The target was a bacterial mechanosensitive ion channel family protein, possibly a single domain of it.

Target sequence: MNPKYGHEVAQAMEDRTEQRDAVIRKAVEETLHPAKIREVRVRESEDHYGDPIYRVDIVLGRDDEKLDTQKAINLWDAVMESLEREGFEVRFPIFTFMTPSEAENEAA

Starting nanobody, numbered sequentially along the chain: DVQLQASGGGSVQAGGSLRLSCVASQNVSRMKLLGWYRQVPGSQRERVALIINGLINYAGSVEGRFTISRDNAKNSIYLQMNNLKPEDSAVYYCRAFRIRDYWGQGTQVTVSS

Computed backbone of the complex, before any changes:
């Protein structure tokens, strides 16, 4: 394989992953509005049966950010529908919410 | 592959009841999401009731009136709809997801005032 072509394929795969994560972030932000979202982290993973999932960590904008639990129920639909609409692989998302302080402690 | 067949729709007067059924061609016990959605022409499809990750959730507009259930032995999910209102009129779709999405073809519910 020509190394130049290998690099271009790897870059295209990284761009596609970034586009997928952006689709998920947008769906999360729109669904949870007006709550502020600092960061959305997406990881490919498996559940304990080996089924493919997305682990979606949502970092809130403030330590005391309030979430409307009725809006949070809509996250599964919003994320899965947005992925399908934009042509990405749909996997069951597992959401974890964290405050900015919790996210900083994990990064340290 | 999973195929879903929805049935049980019809016309009823306000205050009436209907029971929707959805039969799956494969075992529903391992599905991560089972549910009912509805759509009125010109509007987005909306969630009605889900069994998701073992928990049951209802849209606020139907809570207390609708009950979702499943029967793993019959590979079926149900939506019992009581005290129906004209605004419940829509095409109702069943949904199942384990590693990919499956949708039924829909069943029409029409509620007259």
């Amino acid at each position: 394989m020509n190394p130049k072509y290998g690099h271009e394929v790897a870059q295209a795969m990284e761009d596609r992953t970034e586009q997928r994560d952006a689709v998920i972030r947008k769906a999360v932000e729109e669904t949870l509005h007006p709550a502020k979202i600092r960061e959305v982290r997406v990881r490919e993973s498996e559940d304990h049966y080996g089924d493919p999932i997305y682990r979606v960590d949502i970092v809130l904008g403030r330590d005391d950010e309030k979430l409307d639990t009725q809006k949070a129920i809509n996250l599964w639909d919003a994320v899965m529908e947005s992925l399908e609409r934009e042509g990405f692989e749909v996997r069951f998302p597992i959401f974890t919410f964290m405050t900015p302080s919790e996210a900083e402690n994990e990064a340290a | 592959d999973v195929q879903l067949q929805a049935s049980g729709g019809g016309s009823v007067q306000a205050g009436g009841s209907l029971r929707l059924s959805c039969v799956a061609s494969q075992n529903v016990s391992r599905m991560k999401l089972l549910g009912w959605y509805r759509q009125v022409p010109g509007s987005q499809r909306e969630r009605v009731a889900l069994i998701i990750n073992g928990l049951i959730n209802y849209a606020g507009s139907v809570e207390g009136r609708f009950t979702i259930s499943r029967d793993n032995a019959k590979n079926s999910i149900y939506l019992q709809m009581n005290n129906l209102k004209p605004e419940d009129s829509a095409v109702y779709y069943c949904r199942a997801f384990r590693i990919r999405d499956y949708w039924g073809q829909g069943t029409q519910v029409t509620v007259s005032s």

All structures and binding effects described here were predicted by computation, and none was measured.

## Variant 1: S29->E

The edit S29->E, in the binder's CDR1, left predicted binding essentially unchanged. Neither the serine nor the longer, negatively charged glutamate made a lasting contact with the target, so the new charge apparently had nothing to act on. The starting design remained the running best.

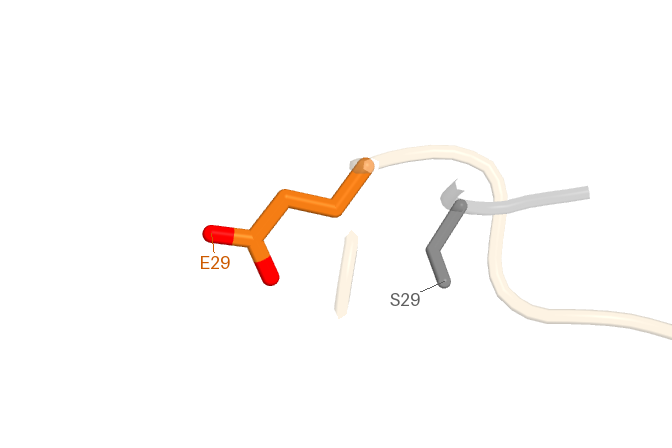
Binder edit S29->E, with the old side chain in gray and the new one in orange; target residues, blue in the close-ups, are too distant to appear here. Dashes in these pictures mark polar contacts in a single prediction; the description keeps to bonds found in a majority of the models.

## Variant 2: K32->H

With K32->H in CDR1, the modelled interaction got stronger. Lysine had formed salt bridges with target D47 and D51 and rested against target F92. Histidine gave up the salt bridges, but it hydrogen-bonded to D47, packed against it and stayed in contact with F92. Elsewhere, packing was lost between binder Y37 and target D77, binder N53 and target F92, and binder F97 and target R91.

A compact, polar ring may suit a site shared by an aspartate and a phenylalanine better than a flexible lysine does, although the contacts alone did not explain the gain. H32 was carried forward in the new running best.

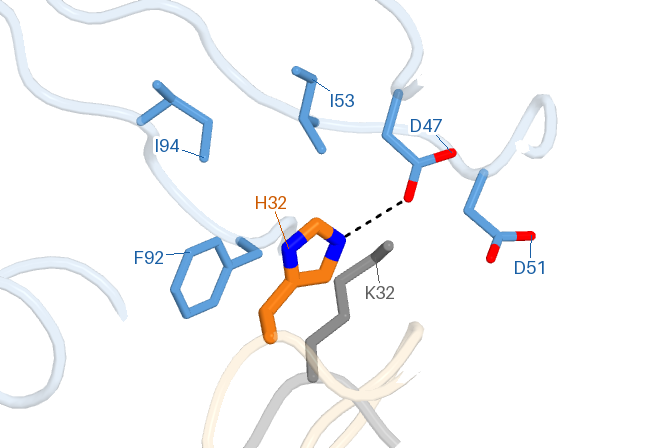
Binder edit K32->H with target D47, D51, I53, F92 and I94.

## Variant 3: I99->V

Predicted binding held steady after I99->V in CDR3. Valine is one carbon smaller than isoleucine, yet it lay against the same target residues, D51 and P52. The extra carbon seemed to contribute little, and the running best kept I99.

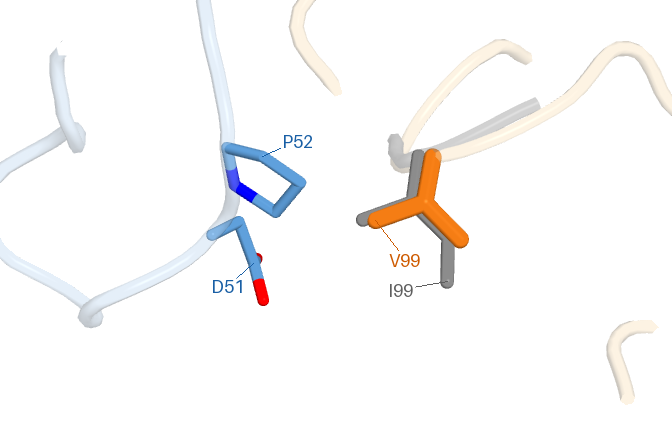
Binder edit I99->V beside target D51 and P52.

## Variant 4: L33->I

L33->I, in CDR1, made no appreciable difference to predicted binding. Leucine had only grazed target F92, whereas isoleucine, which branches closer to the backbone, packed against target M80 and F92. Binder N53 also regained its contact with F92. The added hydrophobic contact brought no evident benefit, and the edit was not kept.

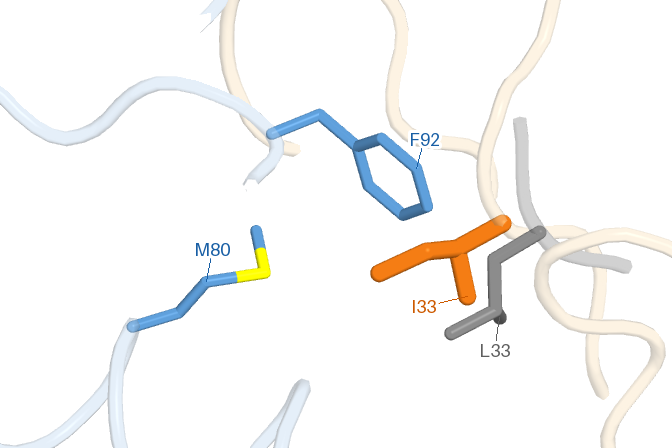
Binder edit L33->I with target M80 and F92.

## Variant 5: R95->N

The modelled interaction became much weaker with R95->N, at the start of CDR3. Arginine had formed a salt bridge with D77 on a target helix, while the short, neutral asparagine held no stable contact with the target. A new contact between binder L55 and target I73 did not compensate. Loss of the charge pair was the likely cause, and the running best retained R95.

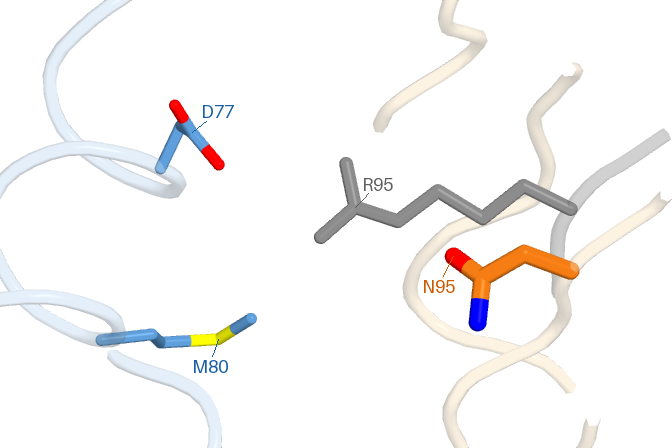
Binder edit R95->N with target D77 and M80.

## Variant 6: I99->L

After I99->L in CDR3, predicted binding was about the same. Leucine sat against target D51 and P52, as isoleucine and valine had. This patch appeared indifferent to how an aliphatic side chain branched, and the running best did not change.

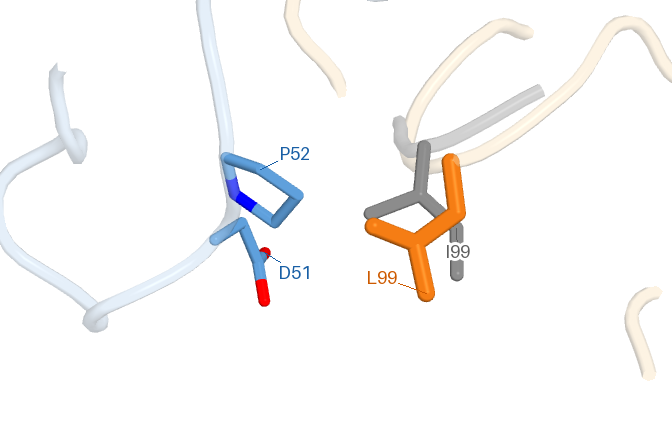
Binder edit I99->L beside target D51 and P52.

## Variant 7: R95->E

R95->E in CDR3 greatly reduced predicted binding. The salt bridge to target D77 disappeared, and glutamate found no steady partner on the target. A negative charge near D77 could be unfavorable, but neutral asparagine had also been very costly, so the missing arginine was the simpler explanation. The edit was dropped.

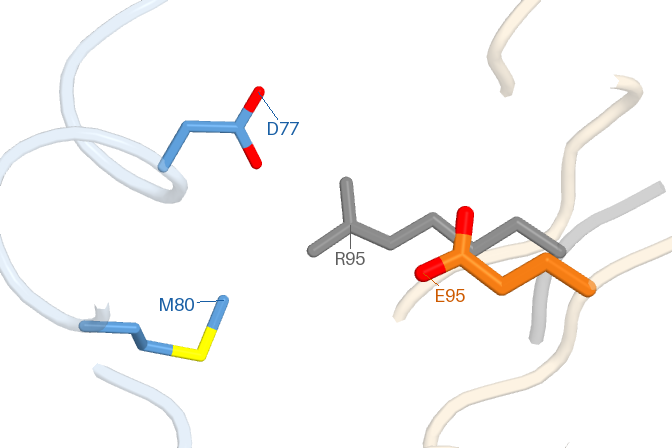
Binder edit R95->E with target D77 and M80.

## Variant 8: N53->Q

N53->Q, in CDR2, improved predicted binding. Asparagine had only brushed target W76 and I94. Glutamine packed against both and formed hydrogen bonds to W76 and to the backbone of target F95.

Glutamine carries the same amide on a chain one methylene longer. That extra reach probably let it span the helix bearing W76 and the strand bearing I94 and F95. The variant, with both H32 and Q53, became the running best.

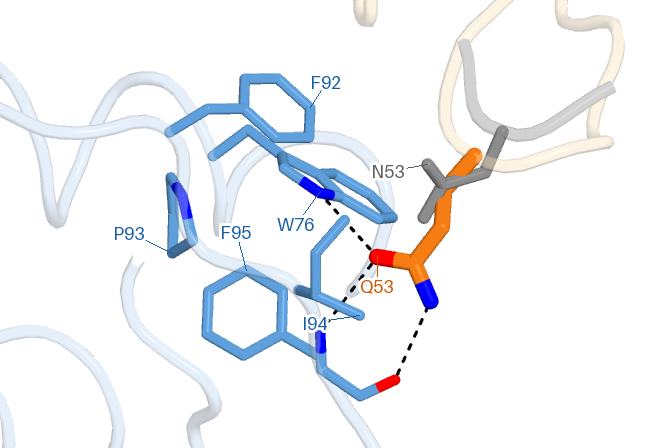
Binder edit N53->Q among target W76, F92, P93, I94 and F95.

## Variant 9: R95->Y

With R95->Y in CDR3, the modelled interaction got far weaker. Tyrosine is large but uncharged, and it replaced the salt bridge to target D77 with no persistent contact. The effects extended to binder Q53, which lost its packing against target W76 and its hydrogen bonds to W76 and the F95 backbone. Binder L33 and Q53 both settled against target F92, without making up the loss.

Bulk seemed to be no substitute for arginine's charge pair, and the running best kept R95.

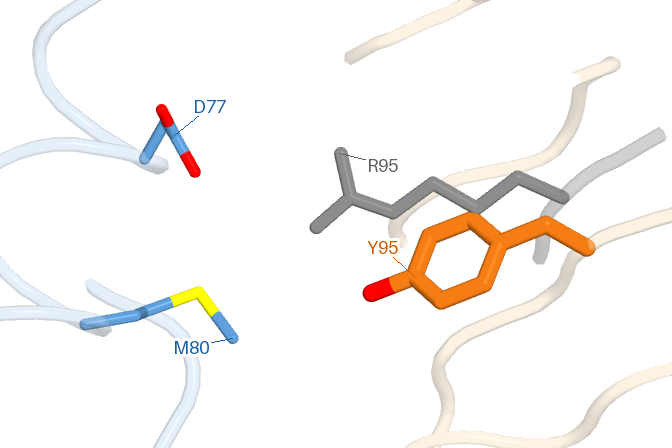
Binder edit R95->Y with target D77 and M80.

## Variant 10: S29->G

Predicted binding was effectively unchanged by S29->G in CDR1. In the running best, serine made only glancing contact with target Y49, and glycine did likewise. Removing the side chain apparently cost nothing of importance, but the edit was not adopted.

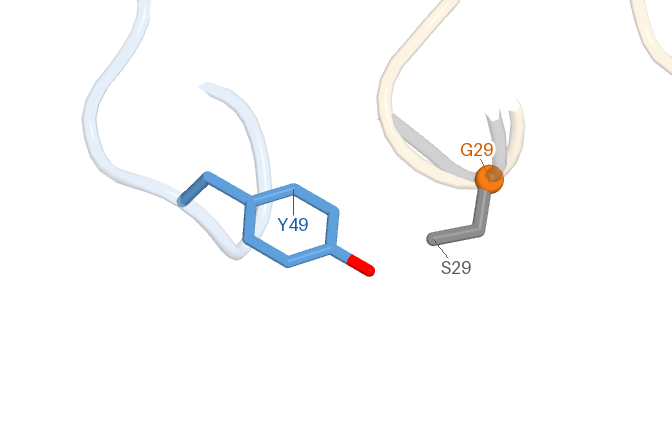
Binder edit S29->G near target Y49.

## Variant 11: R98->P

R98->P, in CDR3, sharply reduced predicted binding. Arginine had lain against target D51 and formed a salt bridge with it, whereas proline had no sustained contact with the target. The neighboring binder residue I99 also came away from target P52, while binder L33 gained packing against target F92.

The lost charge pair probably mattered, but proline also restricts the backbone and may have reshaped the loop. This variant could not separate those effects. R98 stayed in the running best.

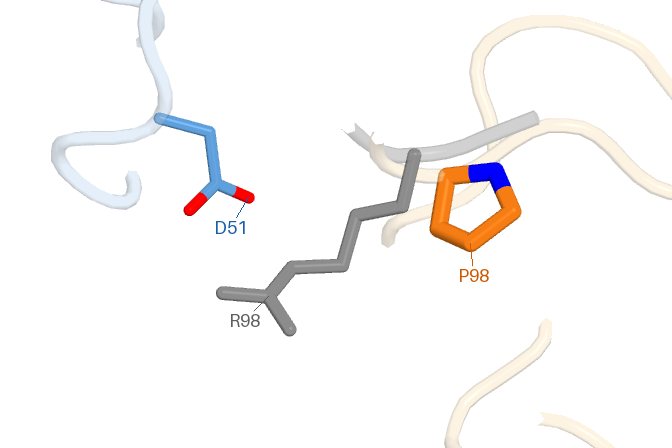
Binder edit R98->P with target D51.

## Variant 12: N57->S

The modelled interaction was about as strong after N57->S in CDR2. The smaller serine preserved asparagine's contact with target I73. Binder I99 lost its packing against target P52 at no clear cost, which suggested that this contact was dispensable. The running best stood.

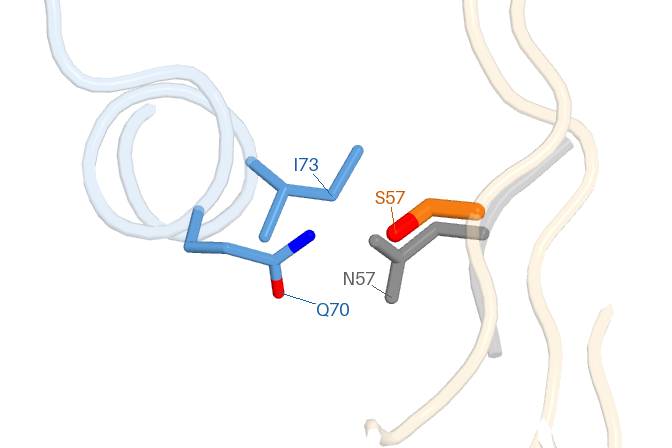
Binder edit N57->S with target Q70 and I73.

## Variant 13: N57->Y

N57->Y in CDR2 left predicted binding roughly where it had been. Tyrosine maintained the contact with target I73 and added a hydrogen bond to target Q70. Binder R47 also gained a salt bridge to target D77, and binder Q53 packed against target F95. The contacts did not explain why these additions brought no gain. The edit was not carried forward.

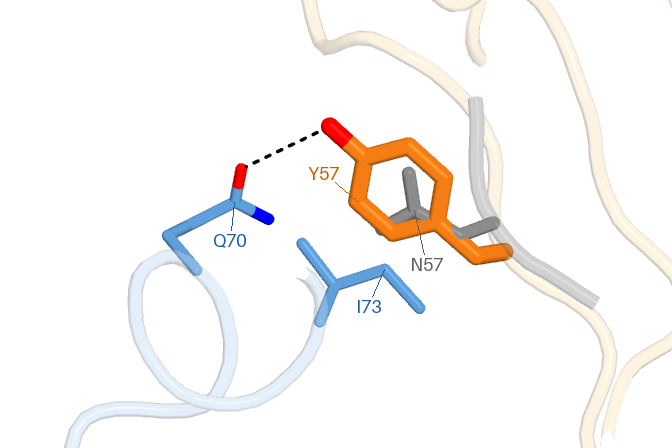
Binder edit N57->Y with target Q70 and I73.

## Variant 14: S29->A

S29->A, in CDR1, had no clear effect on the modelled interaction. Alanine, like serine, only skimmed target Y49. Together with the glutamate and glycine variants, this pointed to a tolerant position at the rim of the interface. The running best kept S29.

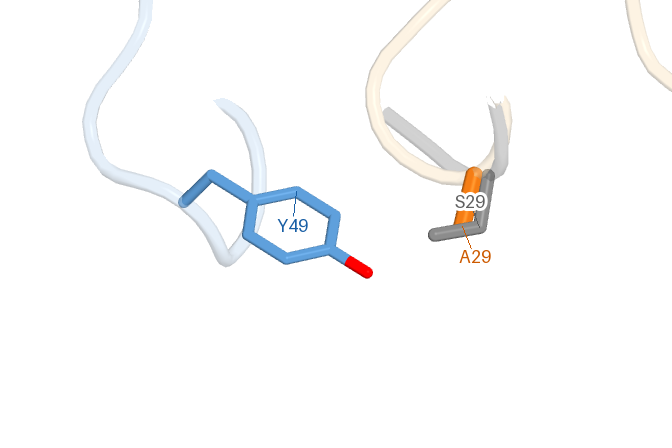
Binder edit S29->A near target Y49.

## Variant 15: I99->L

The CDR3 edit I99->L, this time made with Q53 present, again left predicted binding about the same. Leucine retained the contacts with target D51 and P52. Binder R98 lost its packing against D51 but kept the salt bridge, hinting that the charge pair was the more important part of that interaction. The running best was unaltered.

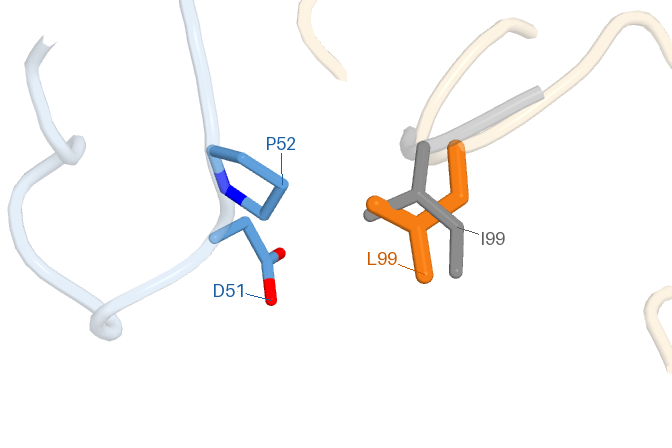
Binder edit I99->L with target D51 and P52.

## Variant 16: N57->D

With N57->D in CDR2, predicted binding was neither clearly improved nor reduced. Aspartate resembles asparagine in shape, and it rested against target I73 despite its negative charge. In CDR1, binder S29 picked up a hydrogen bond to target Y49, with no net benefit. The edit was not kept.

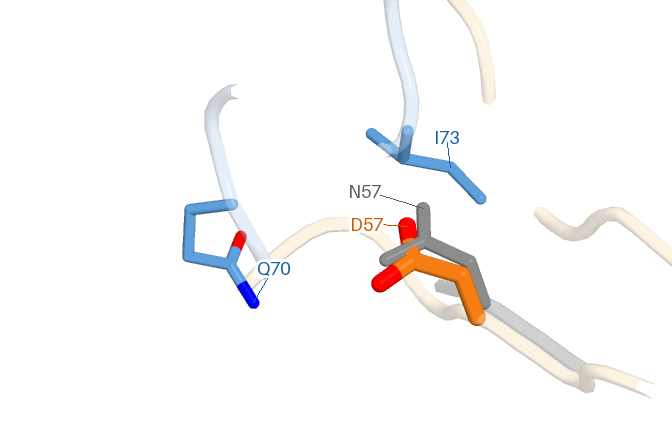
Binder edit N57->D with target Q70 and I73.

## The overall best

The best design was variant 8, which carried K32->H and N53->Q. Its predicted binding was greatly improved over the starting design, and its interface was modelled with confidence.

Final sequence: DVQLQASGGGSVQAGGSLRLSCVASQNVSRMHLLGWYRQVPGSQRERVALIIQGLINYAGSVEGRFTISRDNAKNSIYLQMNNLKPEDSAVYYCRAFRIRDYWGQGTQVTVSS

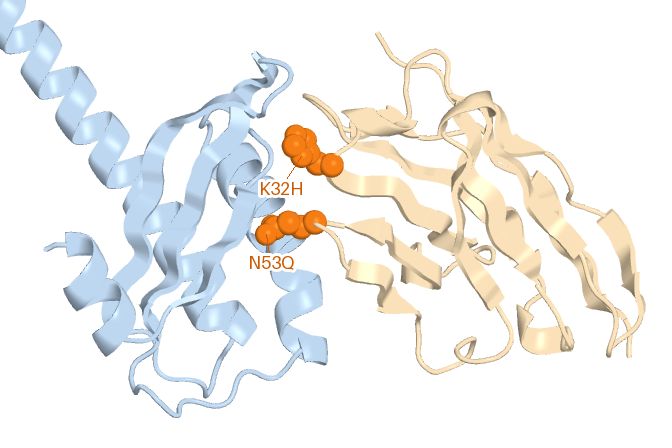
The whole final complex, with the target in pale blue, the binder in pale orange and the edited side chains H32 and Q53 as orange spheres.

## What this target wants from a binder

The predictions favored long, positively charged side chains in CDR3 facing the target's aspartates: binder R95 with target D77, and binder R98 with target D51, which binder R30 also paired with. Positive charge was not preferred everywhere, since at binder position 32, beside target D47 and F92, a hydrogen-bonding histidine ring did better than lysine. At binder position 53, they favored an amide long enough to reach target W76 and the F95 backbone.

In the final model, binder L50, I52 and F97 covered the hydrophobic surface formed by target I73, W76, M80 and F92, and binder R47 hydrogen-bonded to target N74. These binder positions, like R30, were never edited, so their preferences remained untested.

Binder positions 29 and 57 tolerated varied side chains, and positions 33 and 99 accepted the aliphatic swaps tried. Extra contacts from such edits did not by themselves improve predicted binding. The predictions argued most strongly against replacing binder R95 with a neutral, acidic or aromatic residue, and against putting proline in place of binder R98.